The target is the bacterial large ribosomal subunit protein uL18: MDKNKKLQSKRLRRRRHVRNKLRGSADQPRLCIQRTLKHFACQVVDDQAGKTLLSASTRDKTVRDQVKAGGNCDAAALVGKLVAEKAAEAGVKTVKLDRGHNKYHGRVKAFADAAREAGLQF

Our starting minibinder: SLLRRIRRIRRKIRRTARYYRRRVRRVRDERKREDLRGEVMEALEMALEEIDKIYDLAPRDPAQARRMLEELEEYVEENAENLERKLNQ

Co-folded model of the target and the binder:
């Protein structure tokens, strides 16, 4: 299992680095994400105010009603569309994407592509 | 034993990923091919990370390890079904 401990440690280092360089503000809040086997979640955060402005996830009833499962790219894309729609309603046009340690493929890419297609800029 | 079952599932995860990687290489559309490759690789990454957590946990809390293993198997099955649908389009 040494390989998996090394991989976890590498992910932690990468995540700290990215987070330290990304601070959200009211004008360009930070879009952050979390993924688990069953779910995908995101928040739009104003770090200066210490507030979460918006959120969307596969746990939301709106998403649950449209997908059979929350752990796939189709569900992540729906979350991306949803957060972009909420951002537009709230007057948030541009964000800073905070991937943490997540690689830009699979669900993260599907989420980001859908959010951009729905008008969110990052 | 539970540890033996966990090791068998880890091997199955790797075989399943190799199978879908081969299937995806045959997709003609470049964007679809790259997107599906990313789906396979992300699913493999998630599954391997989770199975290793389950393996480490099993001696200390076998009941929780079994619950996590069931969740992992559902994830793997659901992802395979989605890949099949996309590959058959």

Nothing here is measured: every structure and every effect on binding is a model's prediction.

We begin with L48Q, on the binder's second helix, where Leu48 has no steady target contact. Introducing it is predicted to leave affinity about the same. Gln48 makes no steady contact either, which probably explains why. The starting design remains our parent sequence, the one we build on until something beats it.

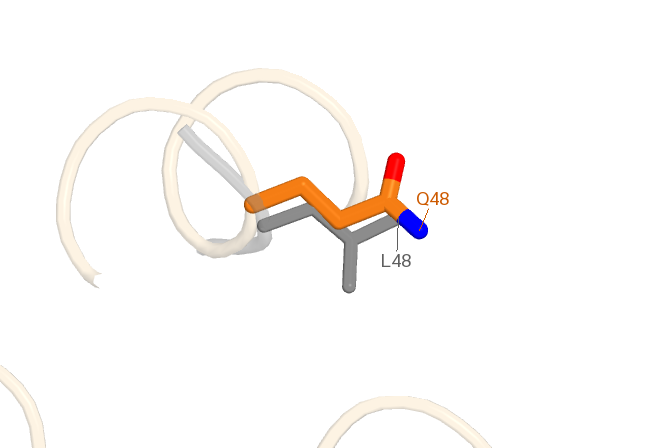
L48Q, with the old side chain gray and the new one orange; target residues, blue in these close-ups, are too distant to appear. In every panel, a dashed line is a polar contact in that particular model; some don't hold up in repeat predictions, and the text doesn't count them.

Next is E45W. On the same helix, Glu45 forms a salt bridge with target Arg35 and a hydrogen bond to target His105. In silico, affinity falls far below that of the parent sequence. No reliable bound arrangement emerges, plausibly because bulky, uncharged tryptophan cannot stand in for the carboxylate.

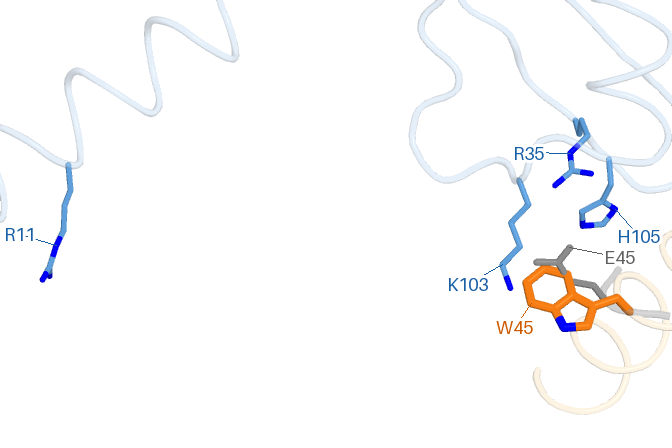
E45W, with target Arg11, Arg35, Lys103 and His105.

I9E takes us to the first helix, where Ile9 has no lasting target contact. This candidate is expected to bind about as well as the parent sequence. Glu9 finds no partner either, and we keep isoleucine.

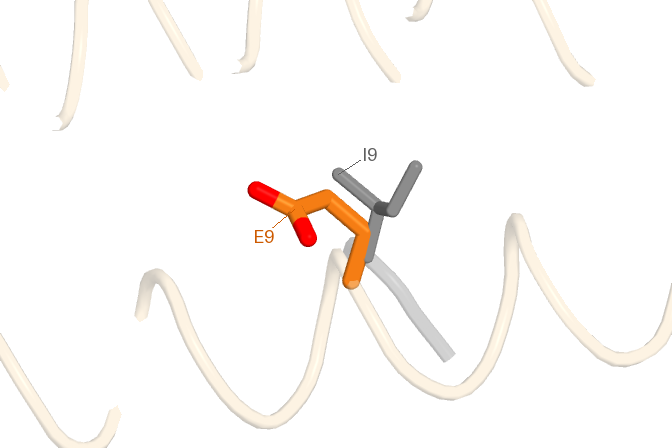
I9E, with no target residue near enough to draw.

Now consider E42D+Y75E. Glu42, on the second helix, pairs with target Arg35 and Arg107 and lies against His105 and Gly106 there; Tyr75, on the third, rests on target Leu37. The candidate is predicted to be a much weaker binder. The model cannot place it confidently, and this pair alone cannot tell us which replacement is responsible.

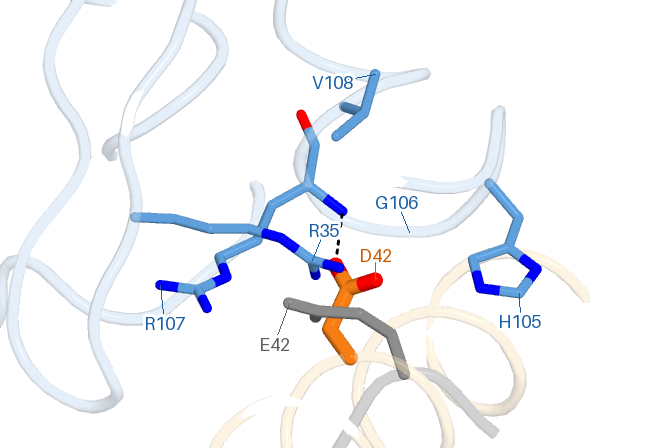
E42D, with target Arg35, His105, Gly106, Arg107 and Val108.

What about E42D alone, shortening the acid that meets those two arginines? Introducing it raises predicted affinity, and this becomes the parent sequence. Asp42 keeps both salt bridges and adds a hydrogen bond to the backbone of target Arg107, so the shorter side chain seems to position its charge better. That points to Y75E as the previous problem, probably because it puts a charge against hydrophobic target Leu37.

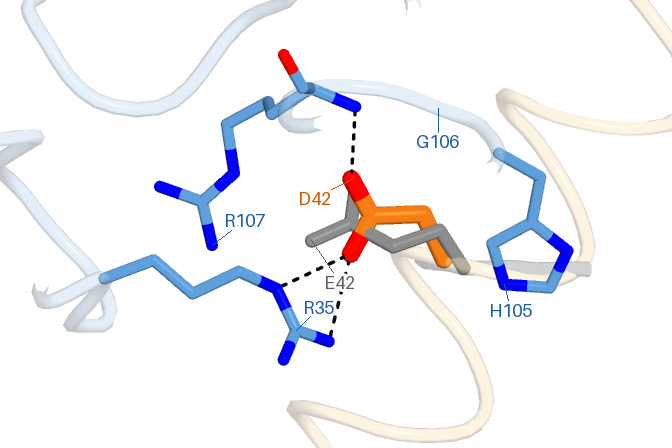
E42D, with target Arg35, His105, Gly106 and Arg107.

G38H+D42N neutralizes that aspartate and enlarges the second helix's Gly38, which grazes target His105 and Gly106. Computed affinity drops sharply relative to the parent sequence, with no convincing complex. Lost charge pairing or crowding by histidine could each be the cause.

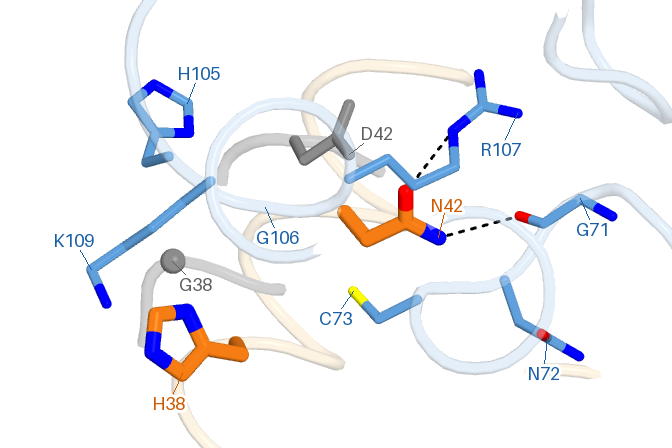
G38H+D42N, with target residues including His105, Gly106 and Arg107.

E45L returns to Glu45, which now pairs with target Lys103 while still hydrogen bonding to target His105. Versus the parent sequence, this candidate is predicted to be the weaker binder. Leu45 only brushes that histidine, and although binder Met41 now leans on it, Asp42 loses its hydrogen bond to the target backbone. Taken with the tryptophan result, this suggests position 45 needs its polar interactions.

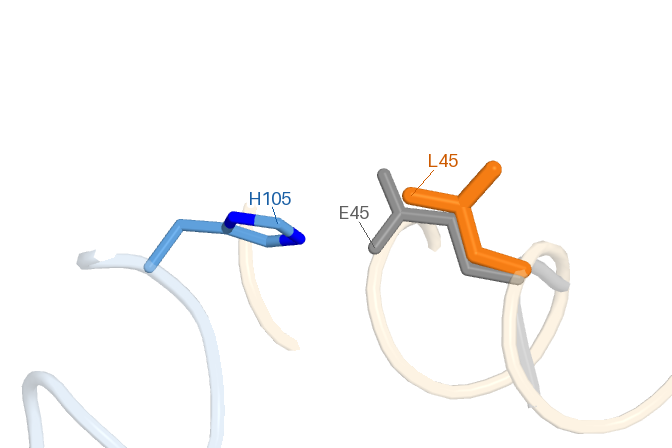
E45L beside target His105, with the old binder overlaid on the new pose.

In E39W+L72M, we replace the second helix's Glu39, which touches target Cys73, and the third helix's Leu72, which touches target Leu37. The candidate is modelled as weaker than the parent sequence. Both new residues keep those partners, while binder Glu71 loses contact with Leu37. The contacts offer no clear explanation.

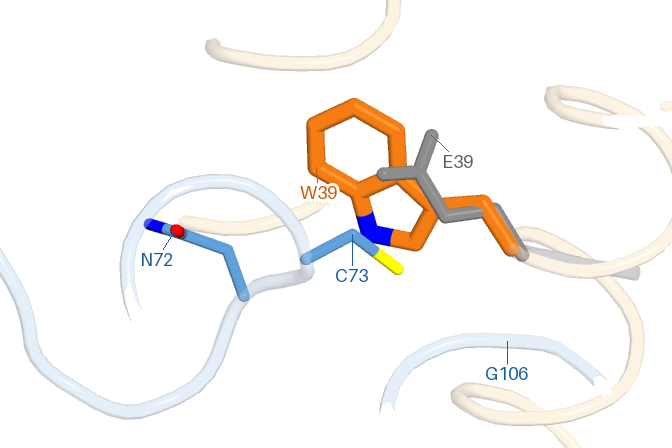
E39W, with target Asn72, Cys73 and Gly106.

E71D shortens Glu71, which lies on the third helix against target Leu37 and Lys38. Introducing it leaves predicted affinity roughly unchanged, so the parent sequence stays. Asp71 forms a salt bridge with the lysine but leaves the leucine, perhaps an even trade.

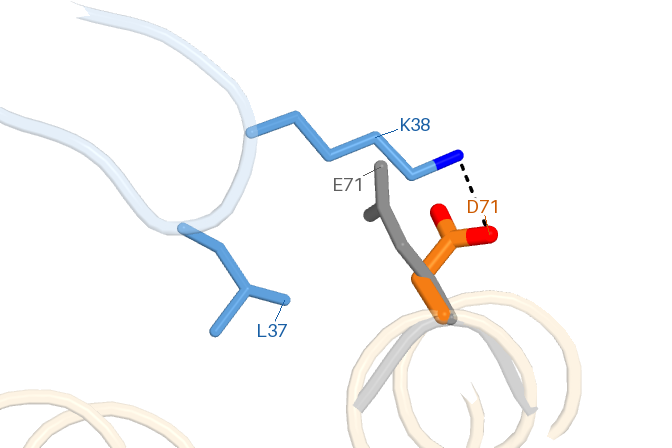
E71D beside target Leu37 and Lys38, with the old binder overlaid on the new pose.

Now take M46Y. Met46, on the second helix, nestles against target Arg35, Thr36 and Leu37. In silico, affinity declines steeply from that of the parent sequence. No trustworthy placement is found; a rigid ring may not fit where flexible methionine does.

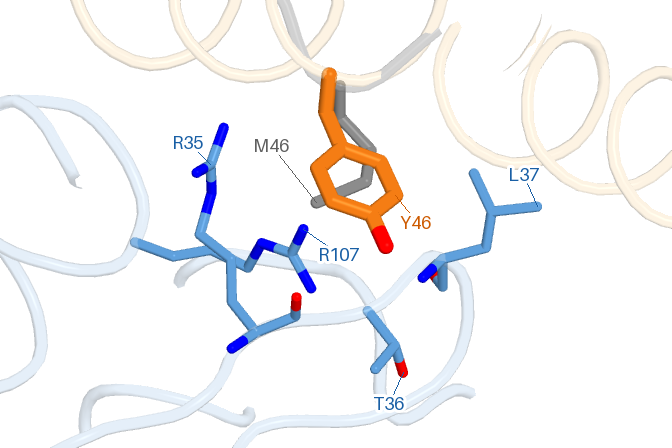
M46Y overlaid on the earlier design's pose, with target Arg35, Thr36, Leu37 and Arg107.

M46W offers those same three target residues a tryptophan. Versus the parent sequence, this candidate is expected to bind far more weakly. Again the complex is uncertain, consistent with too little room for an aromatic ring.

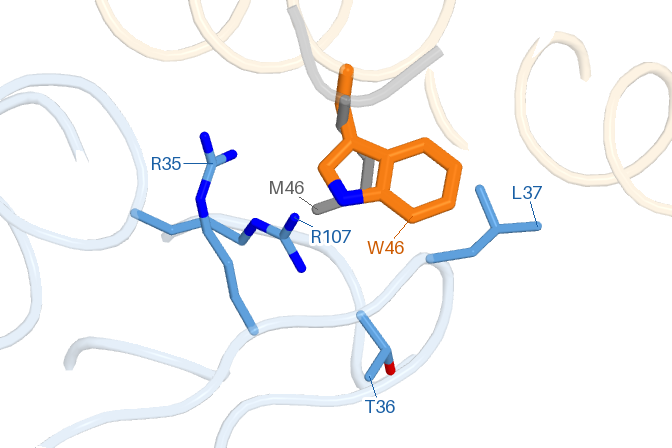
M46W, with target Arg35, Thr36, Leu37 and Arg107.

D42F puts phenylalanine where Asp42 bridges target Arg35 and Arg107. The candidate is predicted to be much weaker, and it has no dependable pose. The likely reason is that a large nonpolar ring can supply neither the salt bridges nor the hydrogen bond.

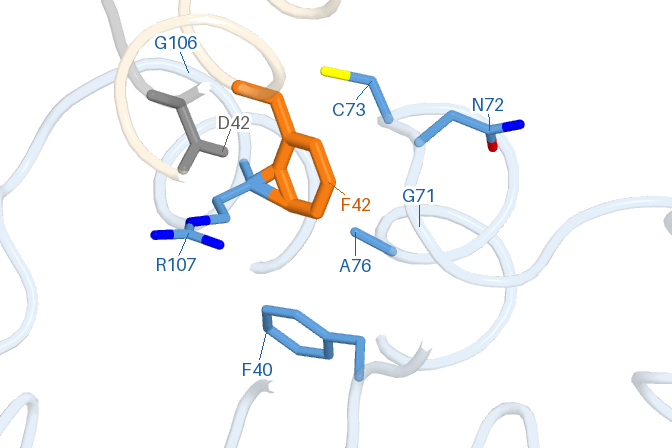
D42F, with target residues including Phe40, Cys73, Gly106 and Arg107.

D42T+M46E changes both that aspartate and the methionine lying along target Arg35, Thr36 and Leu37. Introducing the pair greatly lowers predicted affinity, and the model settles on no clear complex. Removing one charge could be responsible, as could adding another at a packing site.

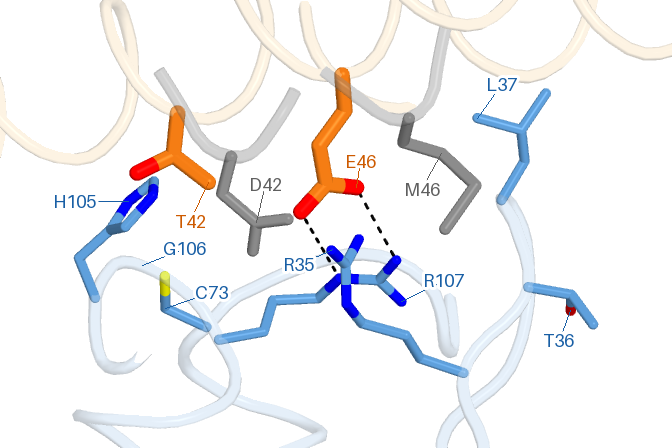
D42T+M46E, with target residues including Arg35, Thr36, Leu37 and Arg107.

A43V enlarges Ala43, a second-helix residue without steady target contact. Computed affinity improves over the parent sequence, so we carry this replacement forward. Val43 has no steady contact either. Elsewhere, binder Glu78 meets target Ala69, Asp42 stops packing against target Arg107, and Glu74 loses its salt bridge to target Lys38. These shifts don't explain the gain; valine may adjust how the binder's own helices pack.

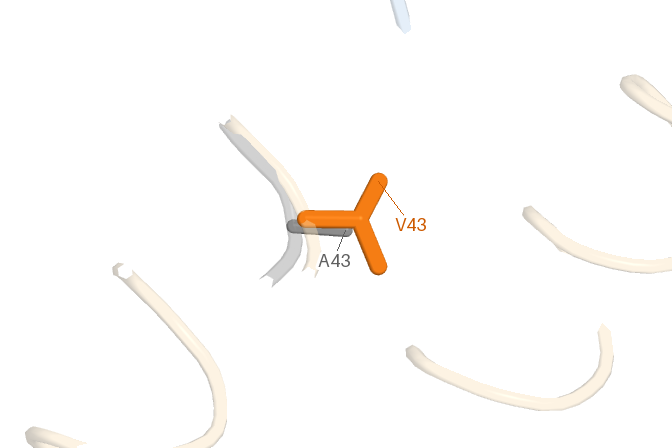
A43V, with no target residue close enough to show.

Then comes D42S+E78W. Asp42 currently pairs with target Arg35 and hydrogen bonds to the backbone of target Arg107, while the third helix's Glu78 touches target Ala69. Versus the parent sequence, this candidate is predicted to be far weaker. It cannot be placed reliably. Losing the aspartate's charge is a plausible cause, though the tryptophan may contribute.

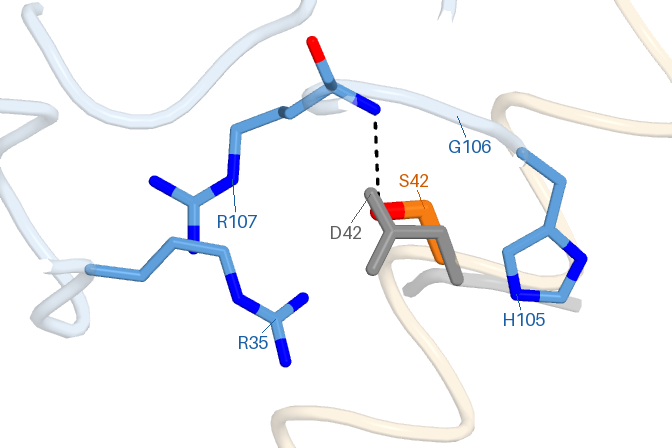
D42S, with target Arg35, His105, Gly106 and Arg107.

M46I puts a branched side chain where methionine meets target Arg35, Thr36 and Leu37. The candidate is modelled as a much weaker binder. Ile46 still touches all three, although binder Glu78 loses target Ala69. That hardly accounts for so large a drop, but as with the aromatics, methionine's slender, flexible shape may be what matters.

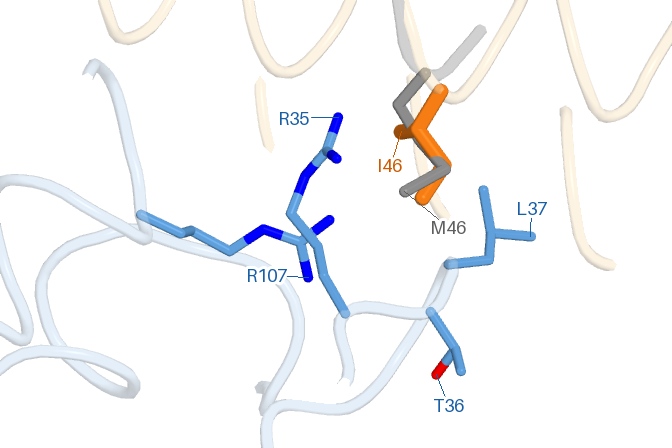
M46I, with target Arg35, Thr36, Leu37 and Arg107.

E50F+E78D replaces the second helix's Glu50, against target Leu37, and Glu78, against target Ala69. Introducing the pair raises predicted affinity, and we keep both. Phe50 rests on the same leucine and Asp78 hydrogen bonds to target Asn72, while binder Glu71 loses its packing and salt bridge with target Lys38. A nonpolar partner for leucine and a new hydrogen bond could each help; we cannot divide the credit.

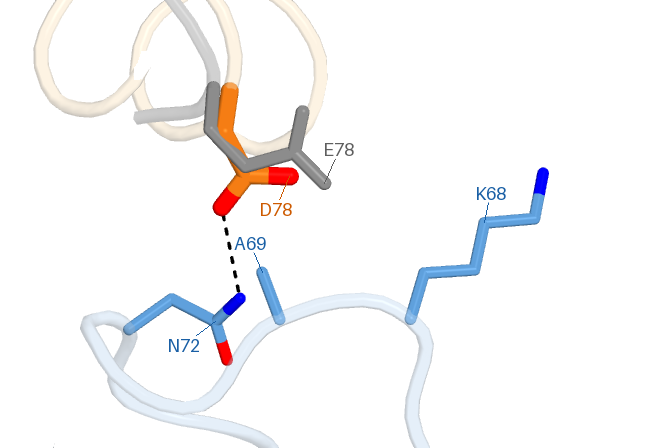
E78D, with target Lys68, Ala69 and Asn72.

The best design overall carries E42D+A43V+E50F+E78D and is predicted to bind far better than the start: SLLRRIRRIRRKIRRTARYYRRRVRRVRDERKREDLRGEVMDVLEMALEFIDKIYDLAPRDPAQARRMLEELEEYVEDNAENLERKLNQ

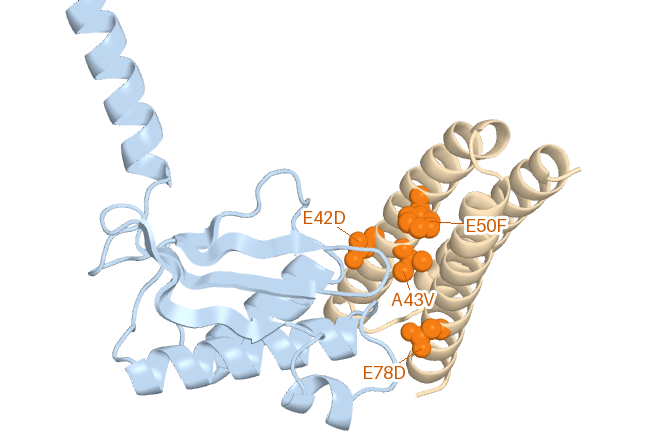
The final complex, with the target pale blue, the binder pale orange and the side chains from E42D+A43V+E50F+E78D as orange spheres.

So what does this target want? The predictions favor acids on the binder's second helix facing the target's basic residues. Position 42 does best as aspartate, reaching target Arg35, Arg107 and the latter's backbone, and position 45 as glutamate, engaging target Lys103 and His105. Around target Leu37, they favor nonpolar packing from a flexible Met46 and an aromatic Tyr75. Phe50 joins that patch, though its support comes only in combination with Asp78. Valine is preferred to alanine at 43, despite lacking steady target contact.

The modelled interface also includes binder positions never varied here: Arg31, Asp35 and Lys86 form salt bridges with target Asp113, Lys109 and Asp74, respectively, and Asn79 hydrogen bonds to the backbone of target Gly71.

The predictions argue against hydrophobic side chains at binder positions 42 and 45, aromatic rings or isoleucine at 46, and glutamate at 75. Every candidate that gives up the negative charge at 42, alone or with another replacement, is predicted to bind far more weakly.